Target, a MIP18 family-like domain-containing protein from Rhodothermales: MSMPVPSRLELVERLRSVIDPELGLNIVDLGLIYDLQVSPDGTVEIKLTMTTPACPMSSYIKQEVARVLQRTPGIRRGIIELVWEPPWSPYMIDPEVRRYRFPMYARYY

Starting design, a 78-residue minibinder: QYVDYYREFRRARRRFLKYGFDEREVDRLYEKFLRRARRLAARGKGRLERREFVRLESRFFIEMYQAQQRRERRRRRR

The site combined target loops, including Glu22, Leu23, Thr51 to Pro53, Glu85, Pro87 and Trp88, with helical residues such as Pro90 and Pro103 to Tyr105. The binder's third helix lay across the loops, while its first helix and the following loop met the patch around target Met104. All structures were computed, and each effect on binding was judged from a model's assessment of the interface rather than measured.

The first trial, R15M, lowered predicted affinity relative to the starting design. Methionine in the first helix rested against target Met104, as arginine had, but binder Arg51 lost its contact with target Pro87. Nothing at the mutated position itself explained the decline, and the starting sequence remained the working design.

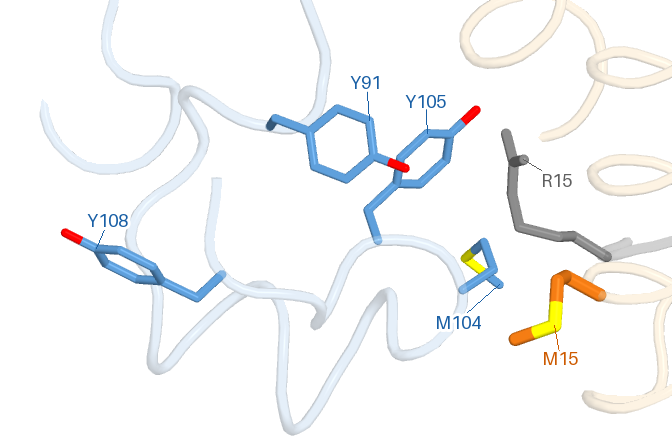
R15M beside target Met104 and Tyr105, with the old side chain in gray, the new one in orange and target residues in blue. In every panel, a dashed line is a polar contact in that particular model; the description keeps to bonds found in a majority of the models.

With F16S/R59L/F61R, predicted affinity fell sharply, and the binder could not be placed reliably. Binder Phe16 had lain against target Met104 and Tyr105, and binder Arg59 had formed a salt bridge with target Glu22. On the third helix, Phe61 had filled a pocket of target Leu23, Trp88, Pro90, Ile93, Phe102 and Tyr105. A charge probably suited that nonpolar pocket poorly, although any of the mutations could have contributed.

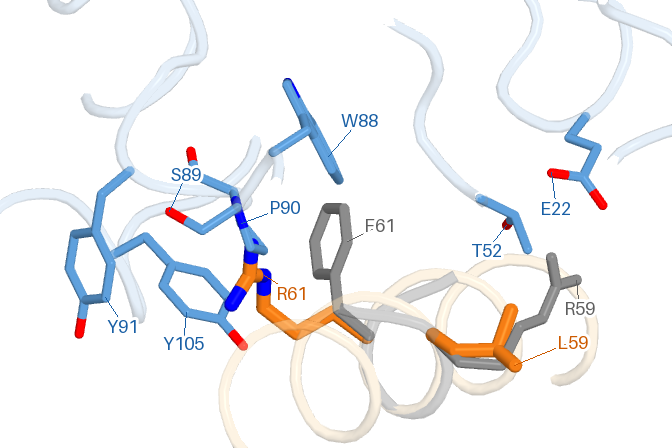
F61R and R59L laid onto the earlier design's pose, near target Glu22, Trp88, Pro90 and Tyr105.

F21D/E57R was also expected to be a much weaker binder, with no dependable pose. In the binder's loop, Phe21 had touched target Met104, while Glu57 on the third helix had only grazed target Tyr105. Aspartate is a poor partner for a methionine side chain, but its effect could not be separated from the charge reversal at position 57.

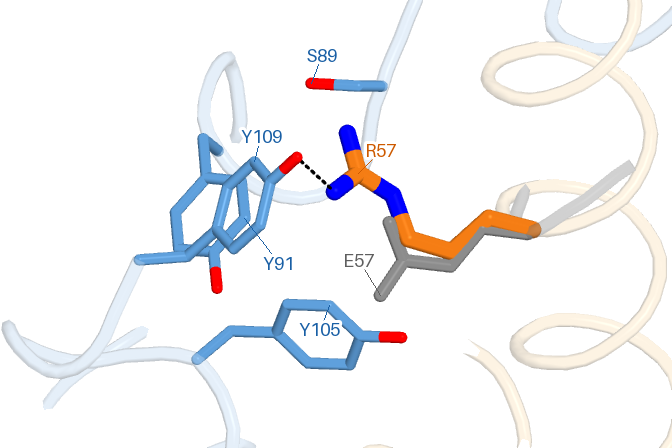
E57R with target Ser89, Tyr91, Tyr105 and Tyr109.

The single mutation F16Y raised predicted affinity. The ring in the first helix still lay against target Met104 and Tyr105, and its new hydroxyl made a hydrogen bond to Tyr105. Adding a polar contact without giving up aromatic packing was the likely benefit. This variant became the working design.

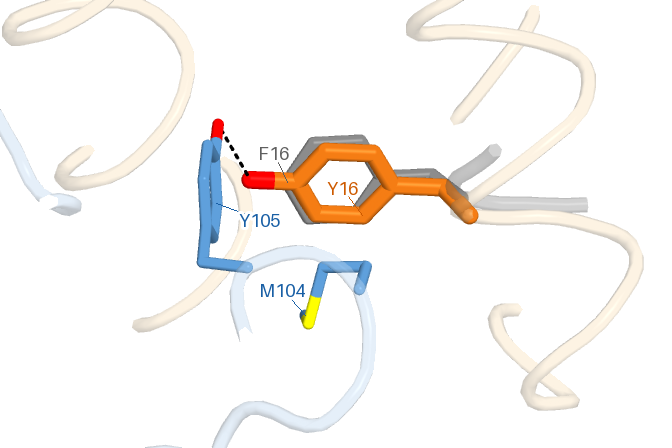
F16Y next to target Met104 and Tyr105.

F61T/Q66N brought a large fall in predicted affinity and left the binder's placement uncertain. Binder Gln66 had only brushed target Glu22 in the working design, whereas binder Phe61 had reached across the pocket from target Leu23 to Tyr105. Small, polar threonine could hardly fill that space, making it the likelier cause, though it was not tested alone.

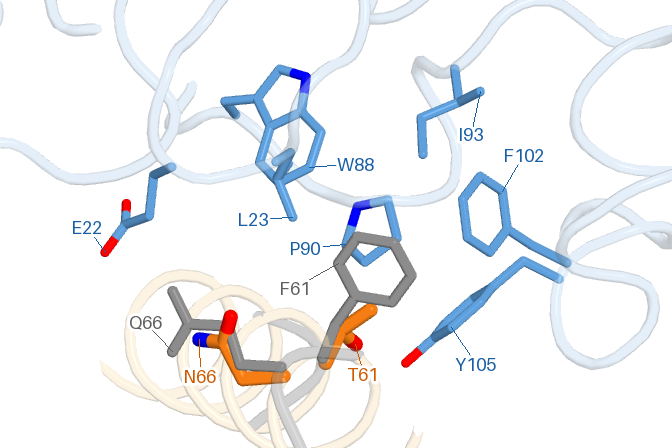
F61T and Q66N overlaid on the earlier design's pose, with target Glu22, Leu23, Trp88 and Phe102.

The next trial, Y19H/S58A/R59H, gave a weaker predicted binder. His19 kept the first helix's contacts with target Pro103 and Met104. On the third helix, Ala58 still touched target Trp88 but lacked the hydroxyl that had bonded to its backbone. Binder His59 lay against target Thr52 in place of the salt bridge to target Glu22, which also lost contact with binder Ile62. The missing polar links offered a plausible explanation, without showing which mattered more.

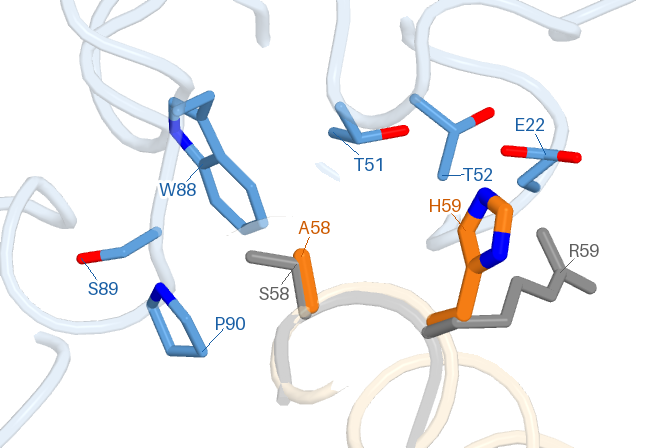
S58A and R59H near target Glu22, Thr52 and Trp88.

Predicted affinity dropped steeply with E57W/F61V, and no trustworthy complex emerged. Binder Glu57 had been at the margin of target Tyr91 and Tyr105. Valine kept position 61 hydrophobic but had far less reach than phenylalanine. An underfilled pocket, crowding by the new tryptophan, or both could have been responsible.

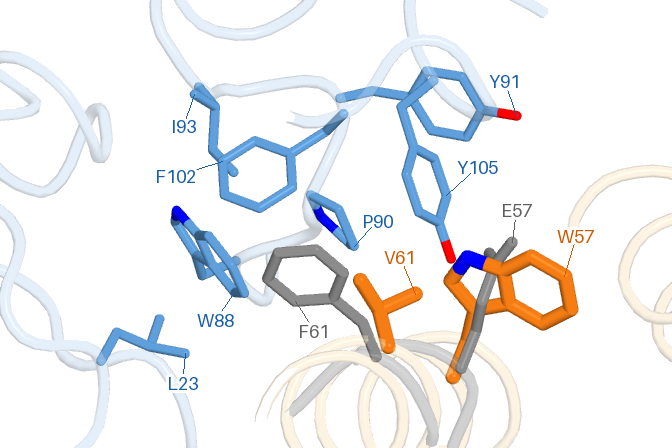
F61V and E57W placed on the earlier design's pose, among target Trp88, Pro90, Tyr91 and Tyr105.

Y19F/F21V/F61I was likewise expected to bind far more weakly. Its pose was too uncertain to read new contacts from. The mutations removed the hydroxyl of binder Tyr19, the ring of binder Phe21 beside target Met104, and the ring in the pocket. The result suggested that hydrophobicity could not stand in for aromatic size and shape, though it singled out no position.

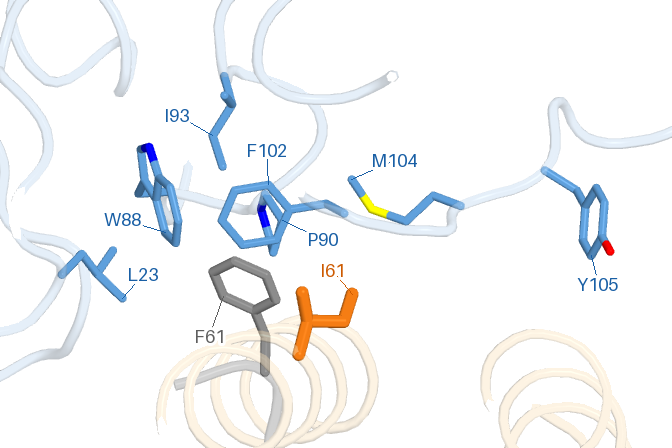
F61I among target Leu23, Trp88, Pro90, Ile93, Phe102 and Tyr105.

Y16F/R43A reduced predicted affinity. Back at binder position 16, phenylalanine retained the packing against target Met104 and Tyr105 but lost the hydrogen bond. Position 43, in the second helix, had no persistent contact with the target as either residue. Together with the earlier F16Y trial, this pointed to the hydroxyl, and Tyr16 stayed in the working design.

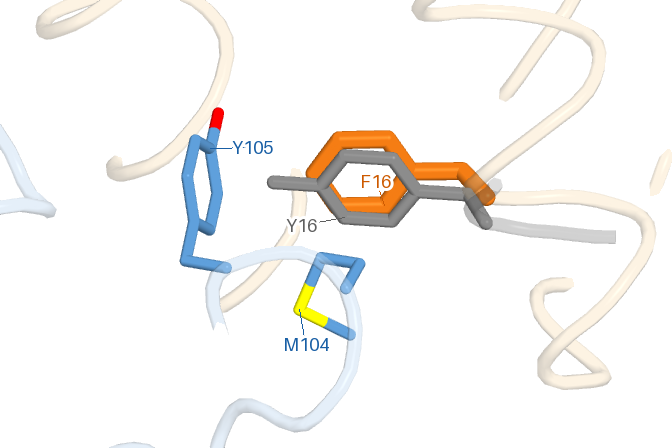
Y16F alongside target Met104 and Tyr105.

With R15M/F21Y, predicted affinity rose, and both mutations were carried forward. Binder Met15 stayed against target Met104 but gave up a hydrogen bond that Arg15 had made to its backbone in the working design. Binder Tyr21 touched the same methionine, as phenylalanine had. These contacts did not explain the gain. Since R15M alone had been unfavorable, F21Y may have helped, but the earlier trial also lacked Tyr16, so the credit remained unsettled.

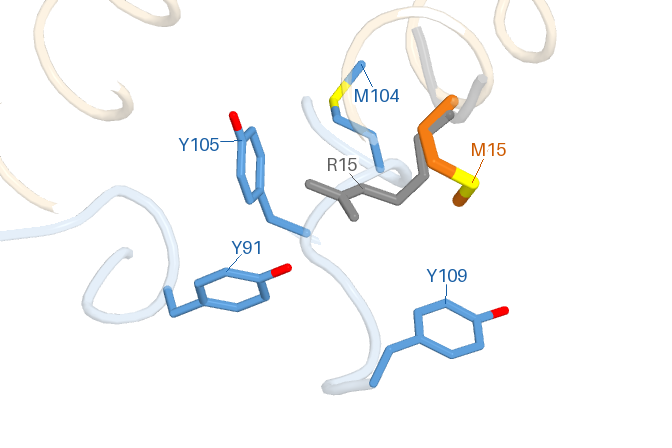
R15M with target Tyr91, Met104, Tyr105 and Tyr109.

A12L/Y30R/M64A was expected to be a stronger binder and became the working design. Leu12, in the first helix, only skimmed target Tyr105, where alanine had made no lasting contact. Positions 30 and 64, in the second and third helices, had no stable target contacts before or after. Elsewhere, however, binder Met15 and Glu57 now pressed against target Tyr105, and Glu57 formed a hydrogen bond with it. The mutations may have let the helices settle differently around that ring, an indirect effect that could not be assigned to any one of them.

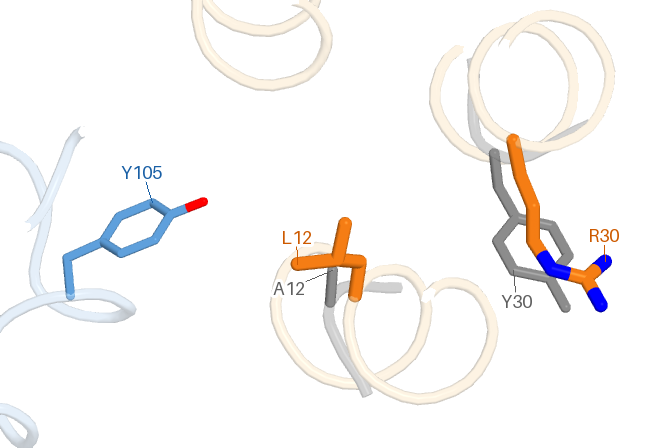
A12L and Y30R shown with target Tyr105.

R55L left predicted affinity essentially unchanged and was not kept. On the third helix, Arg55 had touched target Pro53 and Pro87 and formed a salt bridge with target Glu85. Leucine retained only the Pro53 contact, while binder Arg51 picked up target Pro87. That neighboring arginine, which also paired with Glu85 in the working design, may have made Arg55 dispensable.

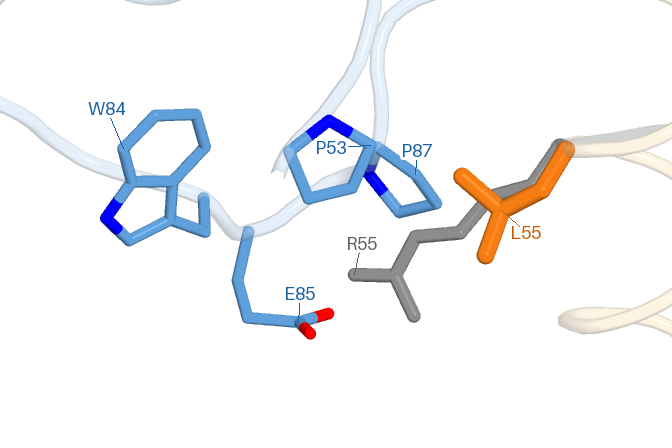
R55L beside target Pro53, Trp84, Glu85 and Pro87.

R55M/S58M/Y65F produced a much weaker predicted binder. All three positions on the third helix kept some packing but lost a polar link. Binder Met55 held target Pro53 but let go of Pro87 and the Glu85 salt bridge. Binder Met58 reached target Thr51, Thr52 and Trp88 without serine's bond to the backbone. Binder Phe65 stayed against target Leu23 and Phe102 but lost tyrosine's hydrogen bond to target Arg101. Because R55L had been tolerated, positions 58 and 65 were the likelier sources of the loss.

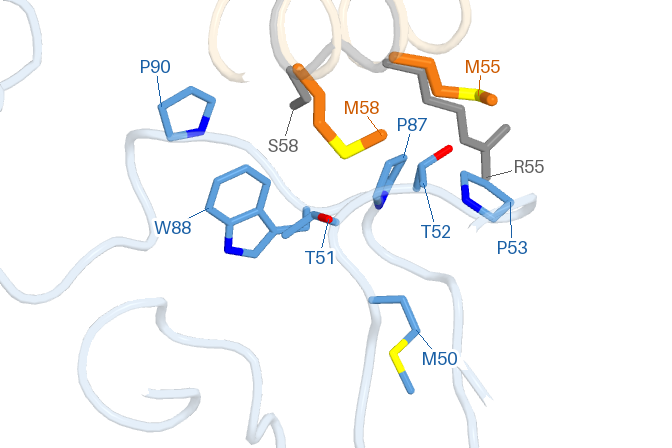
S58M and R55M near target Thr51, Thr52, Pro53, Pro87 and Trp88.

After E57Q/R59P, predicted affinity fell a long way. Binder Gln57 only grazed target Pro90, Tyr91 and Tyr105, losing glutamate's hydrogen bond, and binder Pro59 kept neither the salt bridge to target Glu22 nor the contact with target Thr52. Binder Met15, Arg51 and Val54 also lost their respective contacts with target Tyr105, Glu85 and Pro87. Such scattered losses were consistent with proline distorting the third helix, although the glutamine may have contributed.

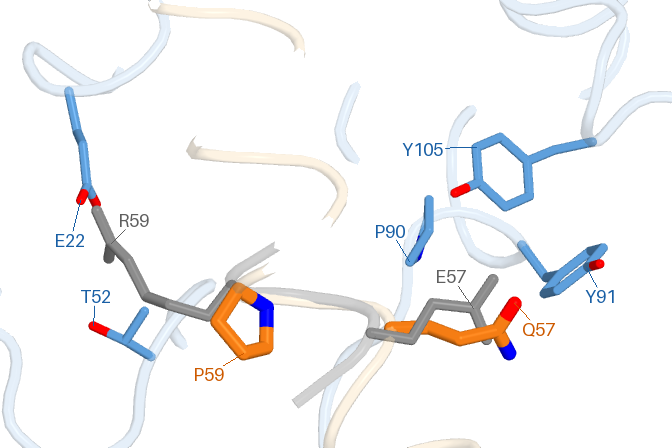
E57Q and R59P with target Glu22, Thr52, Pro90, Tyr91 and Tyr105.

On its own, F61K cut predicted affinity drastically and left no credible bound pose. A flexible, charged chain replaced the flat ring that had sat among the target's aromatic and aliphatic side chains. Lost packing and the cost of burying a charge were the probable reasons. This trial isolated binder position 61, showing that a change there was enough to undo the modelled interface.

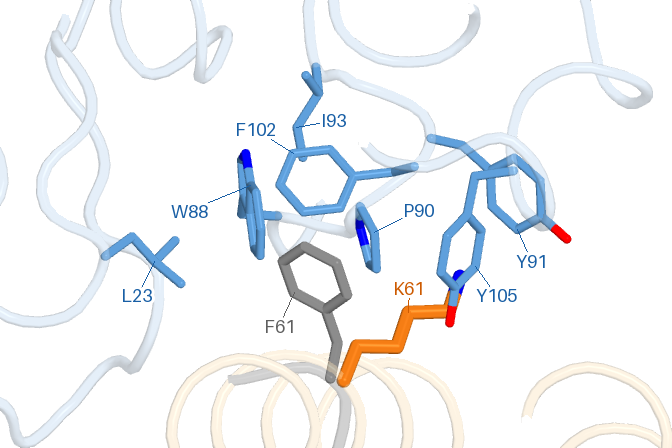
F61K superimposed on the earlier design's pose, among target Leu23, Trp88, Ile93, Phe102 and Tyr105.

Y19H/I62V made no appreciable difference to predicted affinity, and the working design stood. Binder His19 preserved tyrosine's contacts with target Pro103 and Met104, and binder Val62 preserved isoleucine's with target Glu22 and Leu23. Both positions appeared to accept a smaller side chain of related shape. This also suggested that the earlier decline with Y19H/S58A/R59H had come from position 58 or 59, or both.

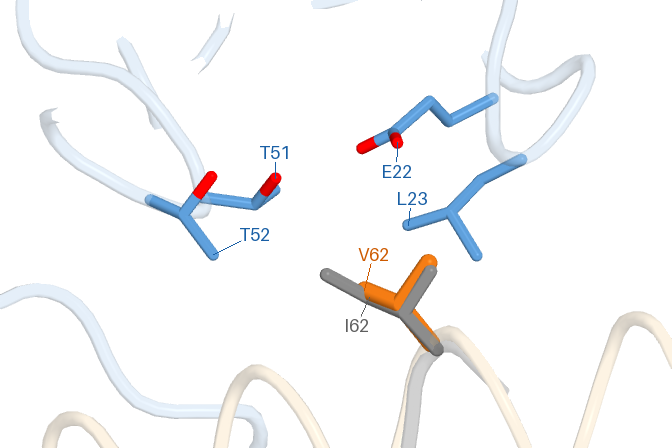
I62V near target Glu22, Leu23, Thr51 and Thr52.

The best design carried A12L/R15M/F16Y/F21Y/Y30R/M64A. It had a confidently modelled interface and was expected to be a far stronger binder than the start.

Final sequence: QYVDYYREFRRLRRMYLKYGYDEREVDRLREKFLRRARRLAARGKGRLERREFVRLESRFFIEAYQAQQRRERRRRRR

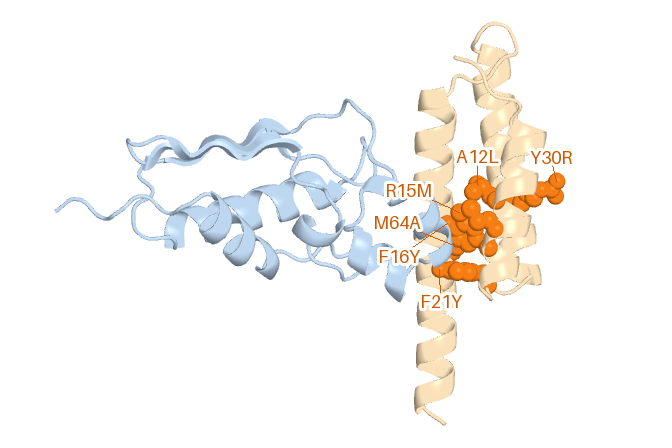
The whole final complex, with the target in pale blue, the binder in pale orange and side chains that differ from the start as orange spheres.

Above all, the predictions favored phenylalanine at binder position 61, in the pocket of target Leu23, Trp88, Pro90, Ile93, Phe102 and Tyr105. Around target Met104 and Tyr105, they favored a cover of binder Met15 and rings at positions 16, 19 and 21, with binder Tyr16 and Glu57 hydrogen bonding to Tyr105. Tyr16 was the only gain isolated by a single mutation. Along the third helix, combined mutations supported keeping a small Ser58 for the backbone of target Trp88, a positive Arg59 for target Glu22, and Tyr65 for target Arg101. Binder positions 19, 55 and 62 allowed some latitude. The predictions argued against charged or smaller side chains at position 61 and, less directly, against losing the ring at position 21, putting proline in the third helix, or trading several polar links for nonpolar packing.